Q: What surface of the target does the binder cover?

A: A patch of strands and loops, edged by a helix, on TsaC/SUA5/YrdC, a tRNA A37 threonylcarbamoyladenosine synthetase subunit from Microlunatus soli. All structures and binding outcomes here are computed, not measured.

Q: These are the sequences, with a 77-residue minibinder as the first template.

Target: MRQVSTVAIDREEMTTAITLDAAGLDRIGGSLDSGAAVVLPMPLPLPYVVAGRDAGAVNRAKGRPADQPCGVAVADFDRVTPFLRLDQESLAFAHWLMTDQLINLLLPVGDDPPDWMAPSISAGRFAIMLGWLPAIRRLLDDRDHLYVSSANLTGGSVAVTAAAAEQTLGADTPVLDGDRLRQPRGESGSAAILSVESDGAVQLVRSGIQTVGRDDHRIFLDELRQAWSDRPHPPQNTRG

Starting binder: MEEAFEKFRKKVEKHGKKIREEDLEELKEGLIKDGVSKERAEEIVENIYEKTKNFDGFGSSLEDAQVLHNAMEEAKK

This is the structural model for those sequences.
Amino acid sequence: MRQVSTVAIDREEMTTAITLDAAGLDRIGGSLDSGAAVVLPMPLPLPYVVAGRDAGAVNRAKGRPADQPCGVAVADFDRVTPFLRLDQESLAFAHWLMTDQLINLLLPVGDDPPDWMAPSISAGRFAIMLGWLPAIRRLLDDRDHLYVSSANLTGGSVAVTAAAAEQTLGADTPVLDGDRLRQPRGESGSAAILSVESDGAVQLVRSGIQTVGRDDHRIFLDELRQAWSDRPHPPQNTRG
Amino acid sequence: MEEAFEKFRKKVEKHGKKIREEDLEELKEGLIKDGVSKERAEEIVENIYEKTKNFDGFGSSLEDAQVLHNAMEEAKK
């Protein structure tokens, strides 16, 4: 004998995504602090990301070897700049690329970076992002840095909704549902990746959402340099 | 040589998966058309394959993009 109400209560309709509110942020923070990987919403047009205080946890959530290099988000770019082999103009450009253009970067690292940077360094290049959704900013600020990787299905598709992220990473990786703050969604996709070299050269490492419609990446890079040159500066309005 | 690598990068990104043998063959042919010797083009393709053969889900991960990029940059030397 079967109770229909019992079957409905038994959770085929359950969502496991955590609501983005103060309590949800506390729950996600607790998971991070326990060493677990979580899935977080990023600013449009970027997809959801896997994040963790432990790079191994991020890699494990993605089914990768624990010691595979892993990107990192940092709360304060000034924490890493002393360890980068870039001059002040290149540092300012890198900062703008990551915060204004939401581009992820490979940056040249010096000889003796602190231990926490090591999981994100490969062949002398440090893999970093800075663009975060303001509503979840405290998760990063409270922890200084979080290792990150895109929330993707095996074989390439990135998760652009909380539901897709749950499907991708399974029930064991808590998802913070930021879909309400990611509207209207429009075209979304992985961040482009650039390298900024010590001599100031810039190369396209990987196409991304910022490069859509620019088949010739040299045109894209020239447009970026022009946008950097023409960027708005805060006015110094001291009349009166 | 840079044109052949750019076409290859776009091909890998379109597939969203492991680098395929046909993608590597297209890279080799493009390098030869760009003036690289057959022997050097084969060496380049073999090196890229060896560095990337064990990756899953290629093209969406910052780290996988980093390894491929570094391999391609080494090949240009």

What does the binder mutant A65D/H69Q do?

A: Both positions lie in helix 4, with no assignable contacts because the starting design has no reliable placement on the target. Predicted binding is reduced. The mutant cannot be placed either, so contacts offer no explanation.

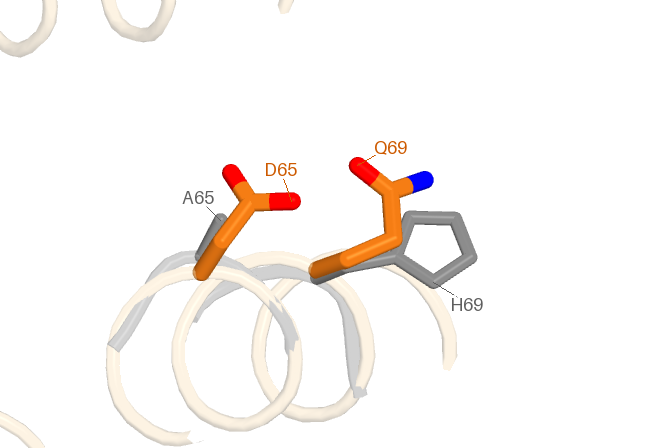
A65D/H69Q, with the old binder laid onto the new pose and old side chains gray, new ones orange and target residues blue, though none is near enough to draw. Throughout, dashed lines are the polar contacts of just the one model drawn; the text goes by what most predictions agree on, which may be fewer bonds.

Q: What about R9Y?

A: Arg9, in helix 1, likewise has no known partner. Predicted binding is essentially unchanged, and the placement stays uncertain.

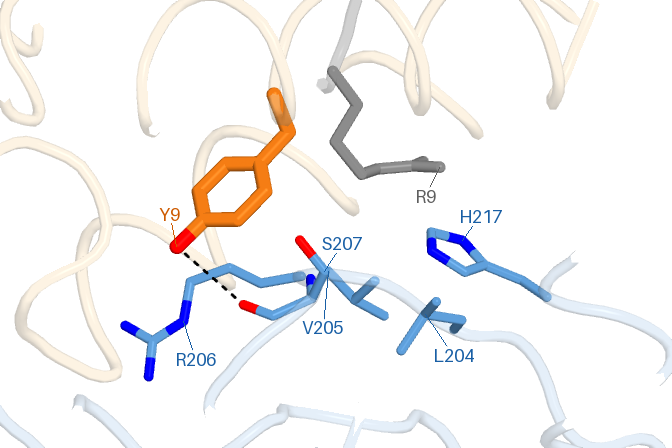
R9Y near target Leu204, Ser207 and His217.

Q: And H69F?

A: His69 has no dependable contacts. The modelled interface improves greatly, and this mutant becomes the template. The binder now docks convincingly, with Phe69 against target Arg125, Ser195, Gln203 and Val205. A nonpolar ring probably suits the valine and the carbon portions of its polar neighbours.

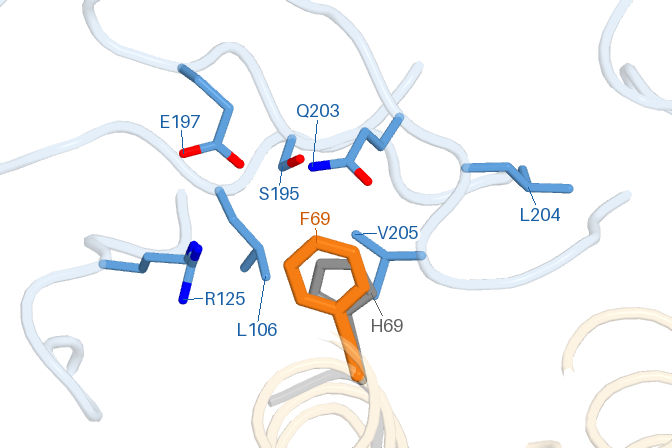
H69F with target Arg125, Ser195, Gln203 and Val205.

Q: How does E73D fare?

A: Glu73, in helix 4, hydrogen-bonds to target Gln203. Predicted affinity stays about level, so Glu73 remains. Asp73 instead forms a salt bridge with target Arg125, which may compensate, while binder Glu13 stops touching target Arg206.

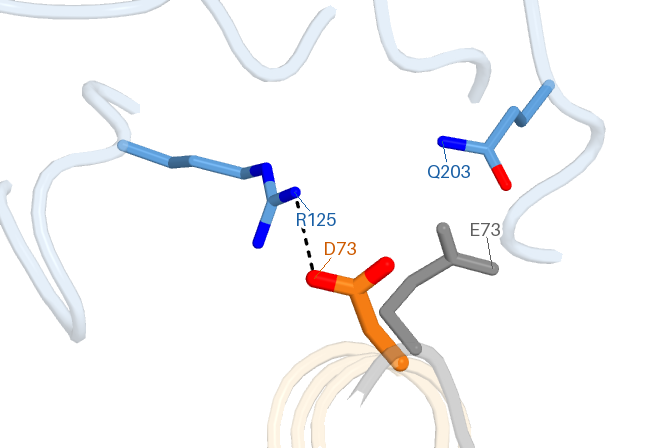
E73D with target Arg125 and Gln203.

Q: And E73A?

A: This replaces the same partner of target Gln203. Predicted affinity is lower. Ala73 makes no lasting contact, and binder Glu13 again leaves target Arg206. Since aspartate shares that second loss, the missing polar contact at 73 is the likelier cause.

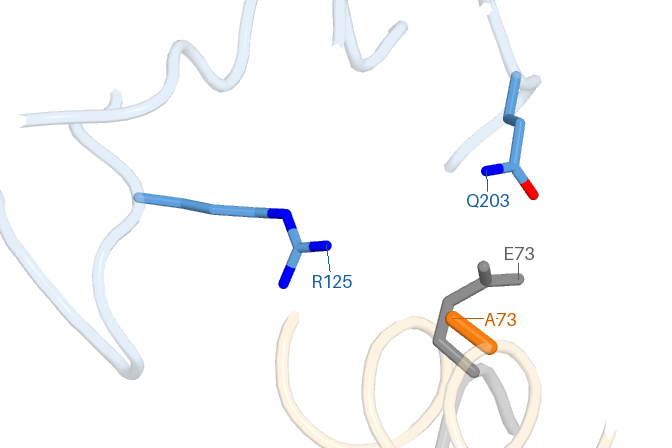
E73A with target Arg125 and Gln203.

Q: What happens with S61T?

A: Ser61, in a binder loop, hydrogen-bonds to target Arg64. Predicted binding hardly moves, and the template stands. Thr61 only grazes target Lys62, Arg64 and Asn152, and binder Asp56 loses target Thr154 and Gly155, suggesting these loop contacts are dispensable.

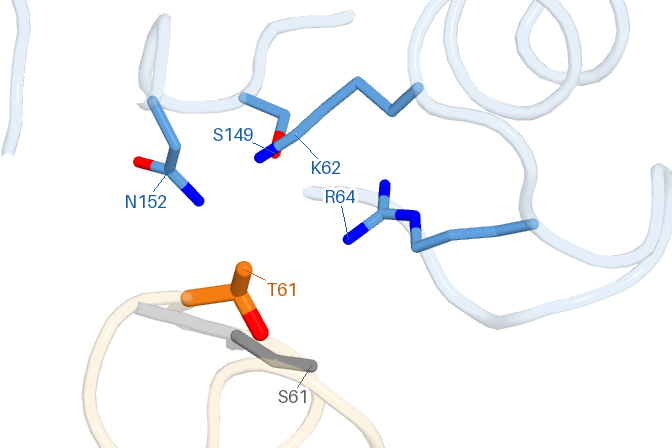
S61T with target Lys62, Arg64 and Asn152.

Q: What about E63V/N70E, both in helix 4?

A: Glu63 forms a salt bridge with target Arg64 and rests on Gln68 and Pro69; Asn70 touches target Ala123 and hydrogen-bonds to Arg125. Predicted affinity is similar, and neither change is kept. Val63 retains target Pro69, while Glu70 lies against target Ala123 and bonds to Ser122, which binder Gln66 stops packing against. The salt bridge appears replaceable.

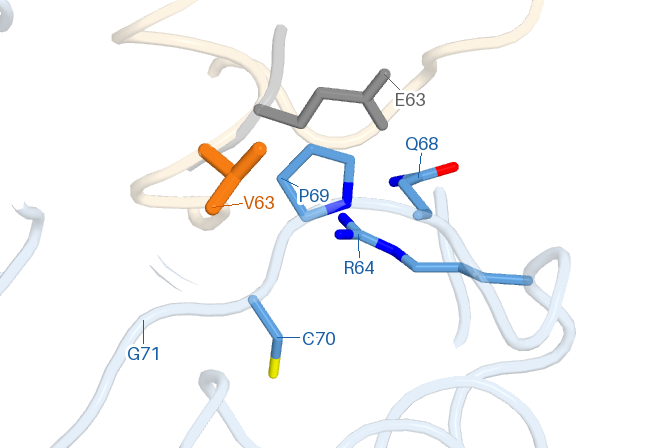
E63V with target Arg64, Gln68 and Pro69.

Q: And R9Y/Q66G?

A: Arg9 brushes target Leu204 and Val205. Gln66, in helix 4, lies against target Leu106 and Ser122 and hydrogen-bonds to the backbone of Ser122 and Arg125. The modelled interface deteriorates sharply, leaving no trustworthy placement. Glycine removes a side chain and tends to weaken helices, but tyrosine may contribute too.

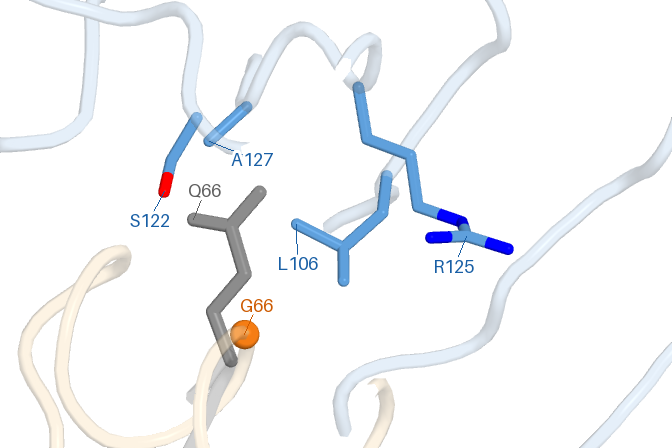
Q66G with target Leu106, Ser122 and Arg125.

Q: What does E63F do?

A: It replaces the glutamate contacting target Arg64, Gln68 and Pro69. Predicted affinity is far lower, and the docking becomes uncertain. Valine also lacks the charge yet is tolerated in E63V/N70E, so the bulky ring is the likelier problem.

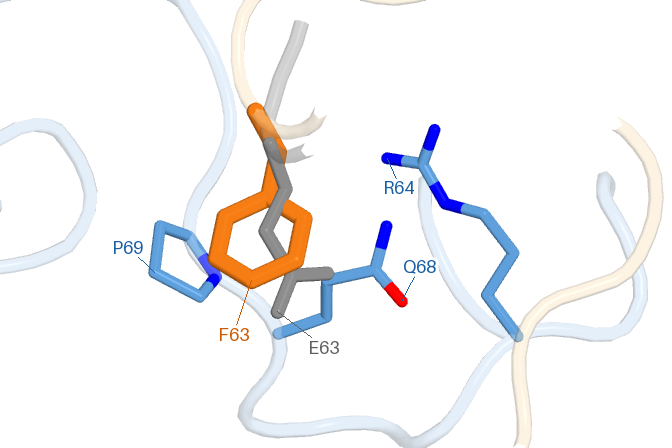
E63F with target Arg64, Gln68 and Pro69.

Q: And E63W/F69I?

A: Glu63 has those same partners, and Phe69 covers target Arg125, Ser195, Gln203 and Val205. Predicted binding is greatly reduced, with no reliable pose. Either another large ring at 63 or losing the ring at 69 could be responsible.

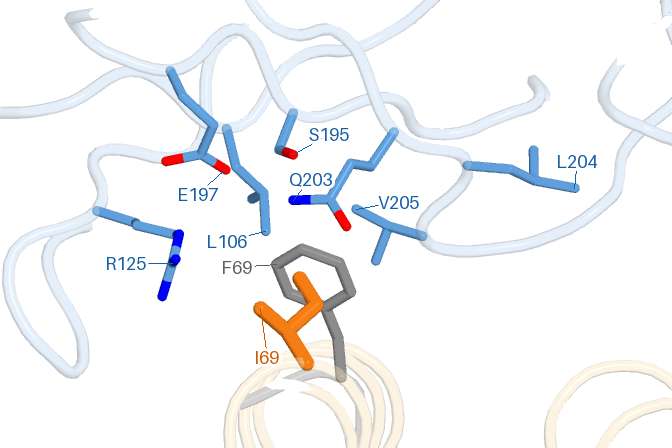
F69I, laid onto the template's pose, with target Arg125, Ser195, Gln203 and Val205.

Q: How about E63R/Q66M?

A: Glu63 pairs with target Arg64, while Gln66 touches target Leu106 and Ser122 and bonds to nearby backbone. Predicted affinity is higher, making this the template. Arg63 keeps target Gln68 and Pro69, and Met66 keeps Leu106 and Ser122, both without the old polar bonds. Binder Lys76 gains a hydrogen bond to target Gln203, although binder Glu13 and Asp56 lose contacts. Methionine may suit the leucine better, but neither change is isolated.

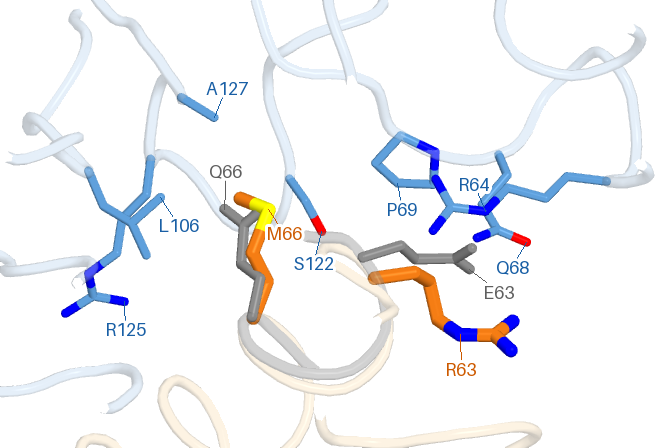
E63R/Q66M with target Gln68, Pro69, Leu106 and Ser122.

Q: What about R9N/E13L, in helix 1?

A: Arg9 now rests on target Leu204, and both residues hydrogen-bond to target Ser207, Glu13 also to its backbone. Predicted binding drops steeply. Neither replacement holds a contact, and binder Phe69 loses target Gln203. Asparagine is probably too short, and leucine's side chain cannot hydrogen-bond.

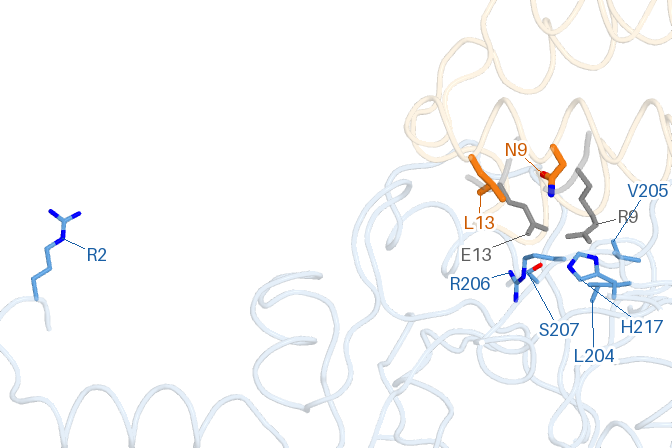
R9N/E13L with target Leu204 and Ser207.

Q: And G59A/E73R?

A: Gly59, in a loop, skims target Arg206; Glu73 bonds to target Gln203, close to the like-charged Glu197. The modelled interface deteriorates badly. Ala59 still only skims, while Arg73 sits near target Arg125, where repulsion is plausible. Binder Phe69 gains target Leu106, but binder Arg9, Glu13 and Lys76 all lose contacts. The alanine's share is unknown.

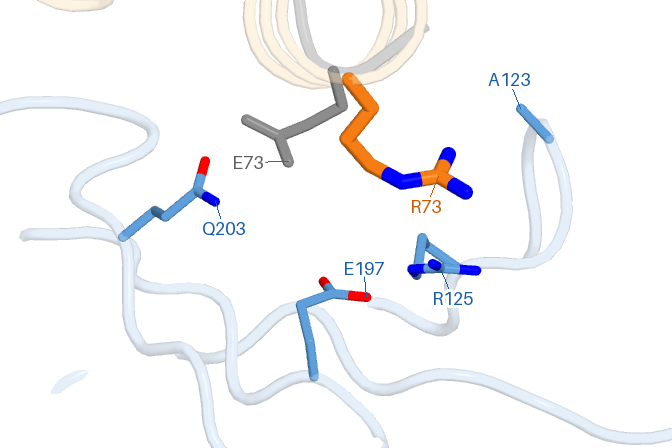
E73R with target Arg125, Glu197 and Gln203.

Q: What does N70S/A71L do?

A: Asn70 contacts target Ala123 and Arg125; its helix neighbour Ala71 has no steady partner. Predicted binding is improved, and both changes join the template. Ser70 only brushes those residues and Leu71 makes no lasting contact, so direct interactions do not explain the gain. The binder may settle differently: its Glu3 gains a salt bridge with target Arg218, its Glu13 reaches Arg206, and its Met66 reaches Ala127.

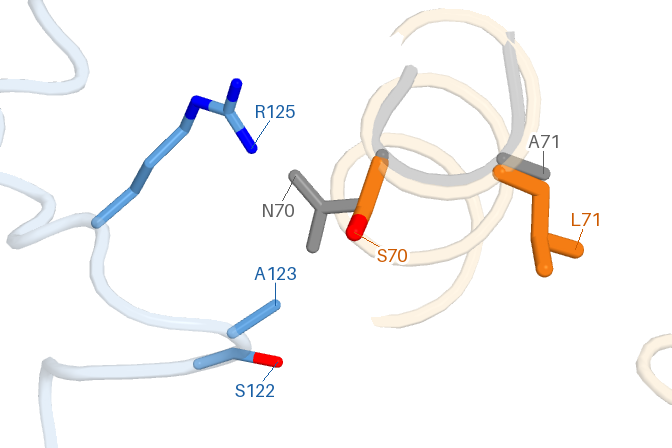
N70S/A71L with target Ser122, Ala123 and Arg125.

Q: And E6Q/M66K?

A: Glu6, in helix 1, touches and hydrogen-bonds to target His217; Met66 lies on target Leu106, Ser122 and Ala127. Predicted affinity is much lower, and no convincing pose remains. Burying lysine's charge in a largely nonpolar spot is probably costly, though Gln6 may also matter.

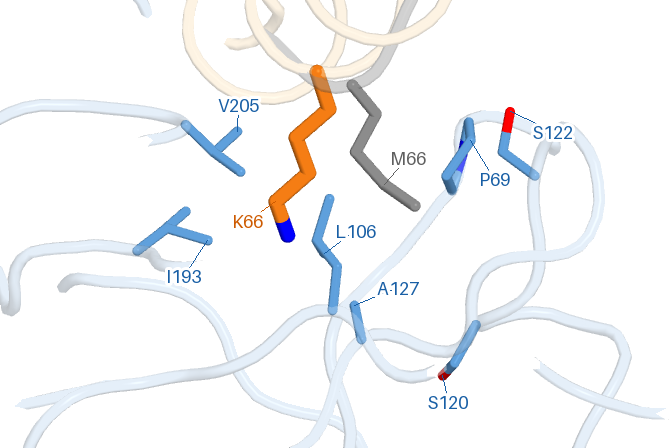
M66K, laid onto the template's pose, with target Leu106, Ser122 and Ala127.

Q: How does R9D/G57F fare?

A: Arg9 contacts target Leu204 and Ser207, and Gly57, in a loop, grazes target Thr154. The modelled interface deteriorates markedly. The binder shifts, with Asp9 forming a salt bridge to target Arg206 and Phe57 finding no steady partner. Binder Leu62 gains target Gly71 and Ile193, but binder Arg63 nears the like-charged target Arg64, and binder Glu3, Glu13 and Ser60 lose polar bonds. Those costs seem to outweigh the gains.

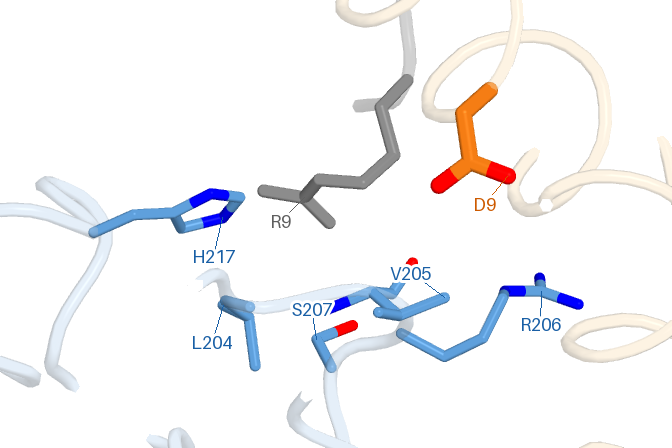
R9D with target Leu204, Arg206 and Ser207.

Q: What about L62M/E73S?

A: Leu62, in helix 4, rests on target Cys70, and Glu73 bonds to target Gln203. Predicted binding is strongly reduced. Met62 lies against target Ala127 and Ile193 instead, and Ser73 only brushes target Arg125. Losing the acid at 73 probably contributes, as with alanine, but methionine may add to the cost.

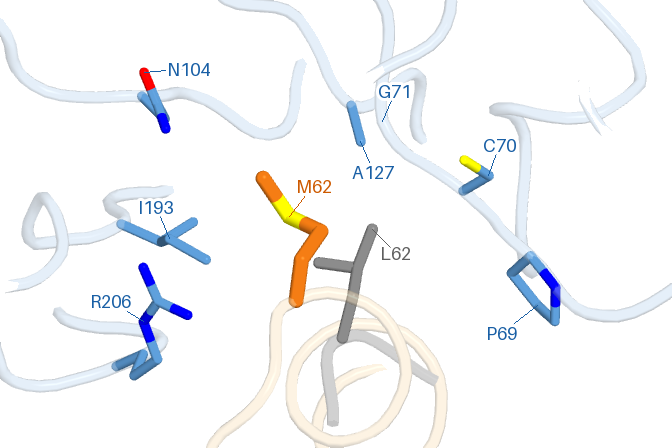
L62M with target Cys70, Ala127 and Ile193.

Q: And R9E/F69L?

A: Arg9 contacts target Leu204 and Ser207; Phe69 covers target Arg125, Ser195, Gln203 and Val205. Predicted affinity falls a long way, and the binder cannot be reliably placed. Leucine may not substitute for a flat ring, though the charge reversal at 9 could also be responsible.

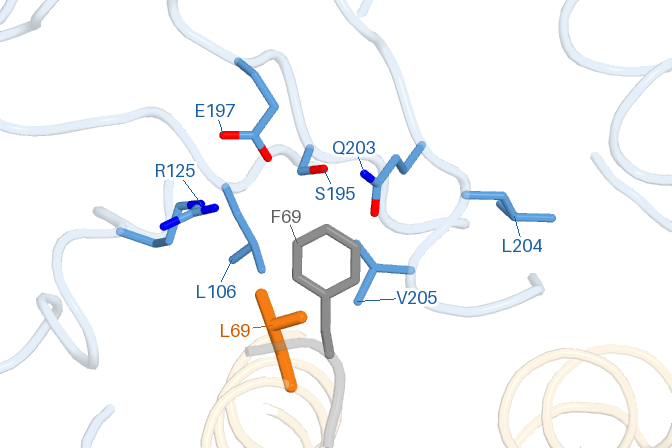
F69L with target Arg125, Ser195, Gln203 and Val205.

Q: Which design is best overall?

A: The one carrying E63R/Q66M/H69F/N70S/A71L, with a confidently modelled interface and far better predicted binding than the start.

Final binder: MEEAFEKFRKKVEKHGKKIREEDLEELKEGLIKDGVSKERAEEIVENIYEKTKNFDGFGSSLRDAMVLFSLMEEAKK

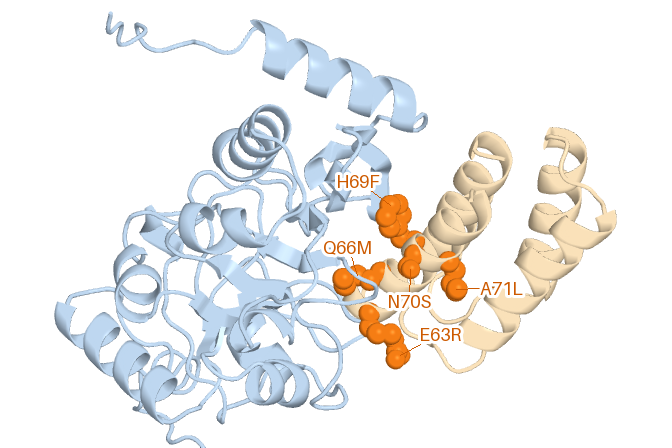
The final complex, with the target pale blue, the binder pale orange and side chains that differ from the start as orange spheres.

Q: What does this target want from a binder?

A: The predictions favor a helix with phenylalanine at 69 against target Arg125, Ser195, Gln203 and Val205, the one single change that brings a large gain. Around it, they favor an uncharged, flexible side chain such as methionine at 66 beside target Leu106, and an acid at 73 that can reach target Gln203 or Arg125. Position 63 accepts varied charge in the combinations tried, and Ser70 and Leu71 are supported only as a pair.

Helix 1 supplies polar contacts, with binder Arg9 and Glu13 on target Ser207, Glu6 on His217 and Glu3 on Arg218, though their individual worth is unresolved.

The predictions argue against a large ring at 63 and alanine at 73. On evidence from paired changes only, they also disfavor glycine or lysine at 66, isoleucine or leucine at 69, arginine or serine at 73, and giving up the contacts to target Ser207.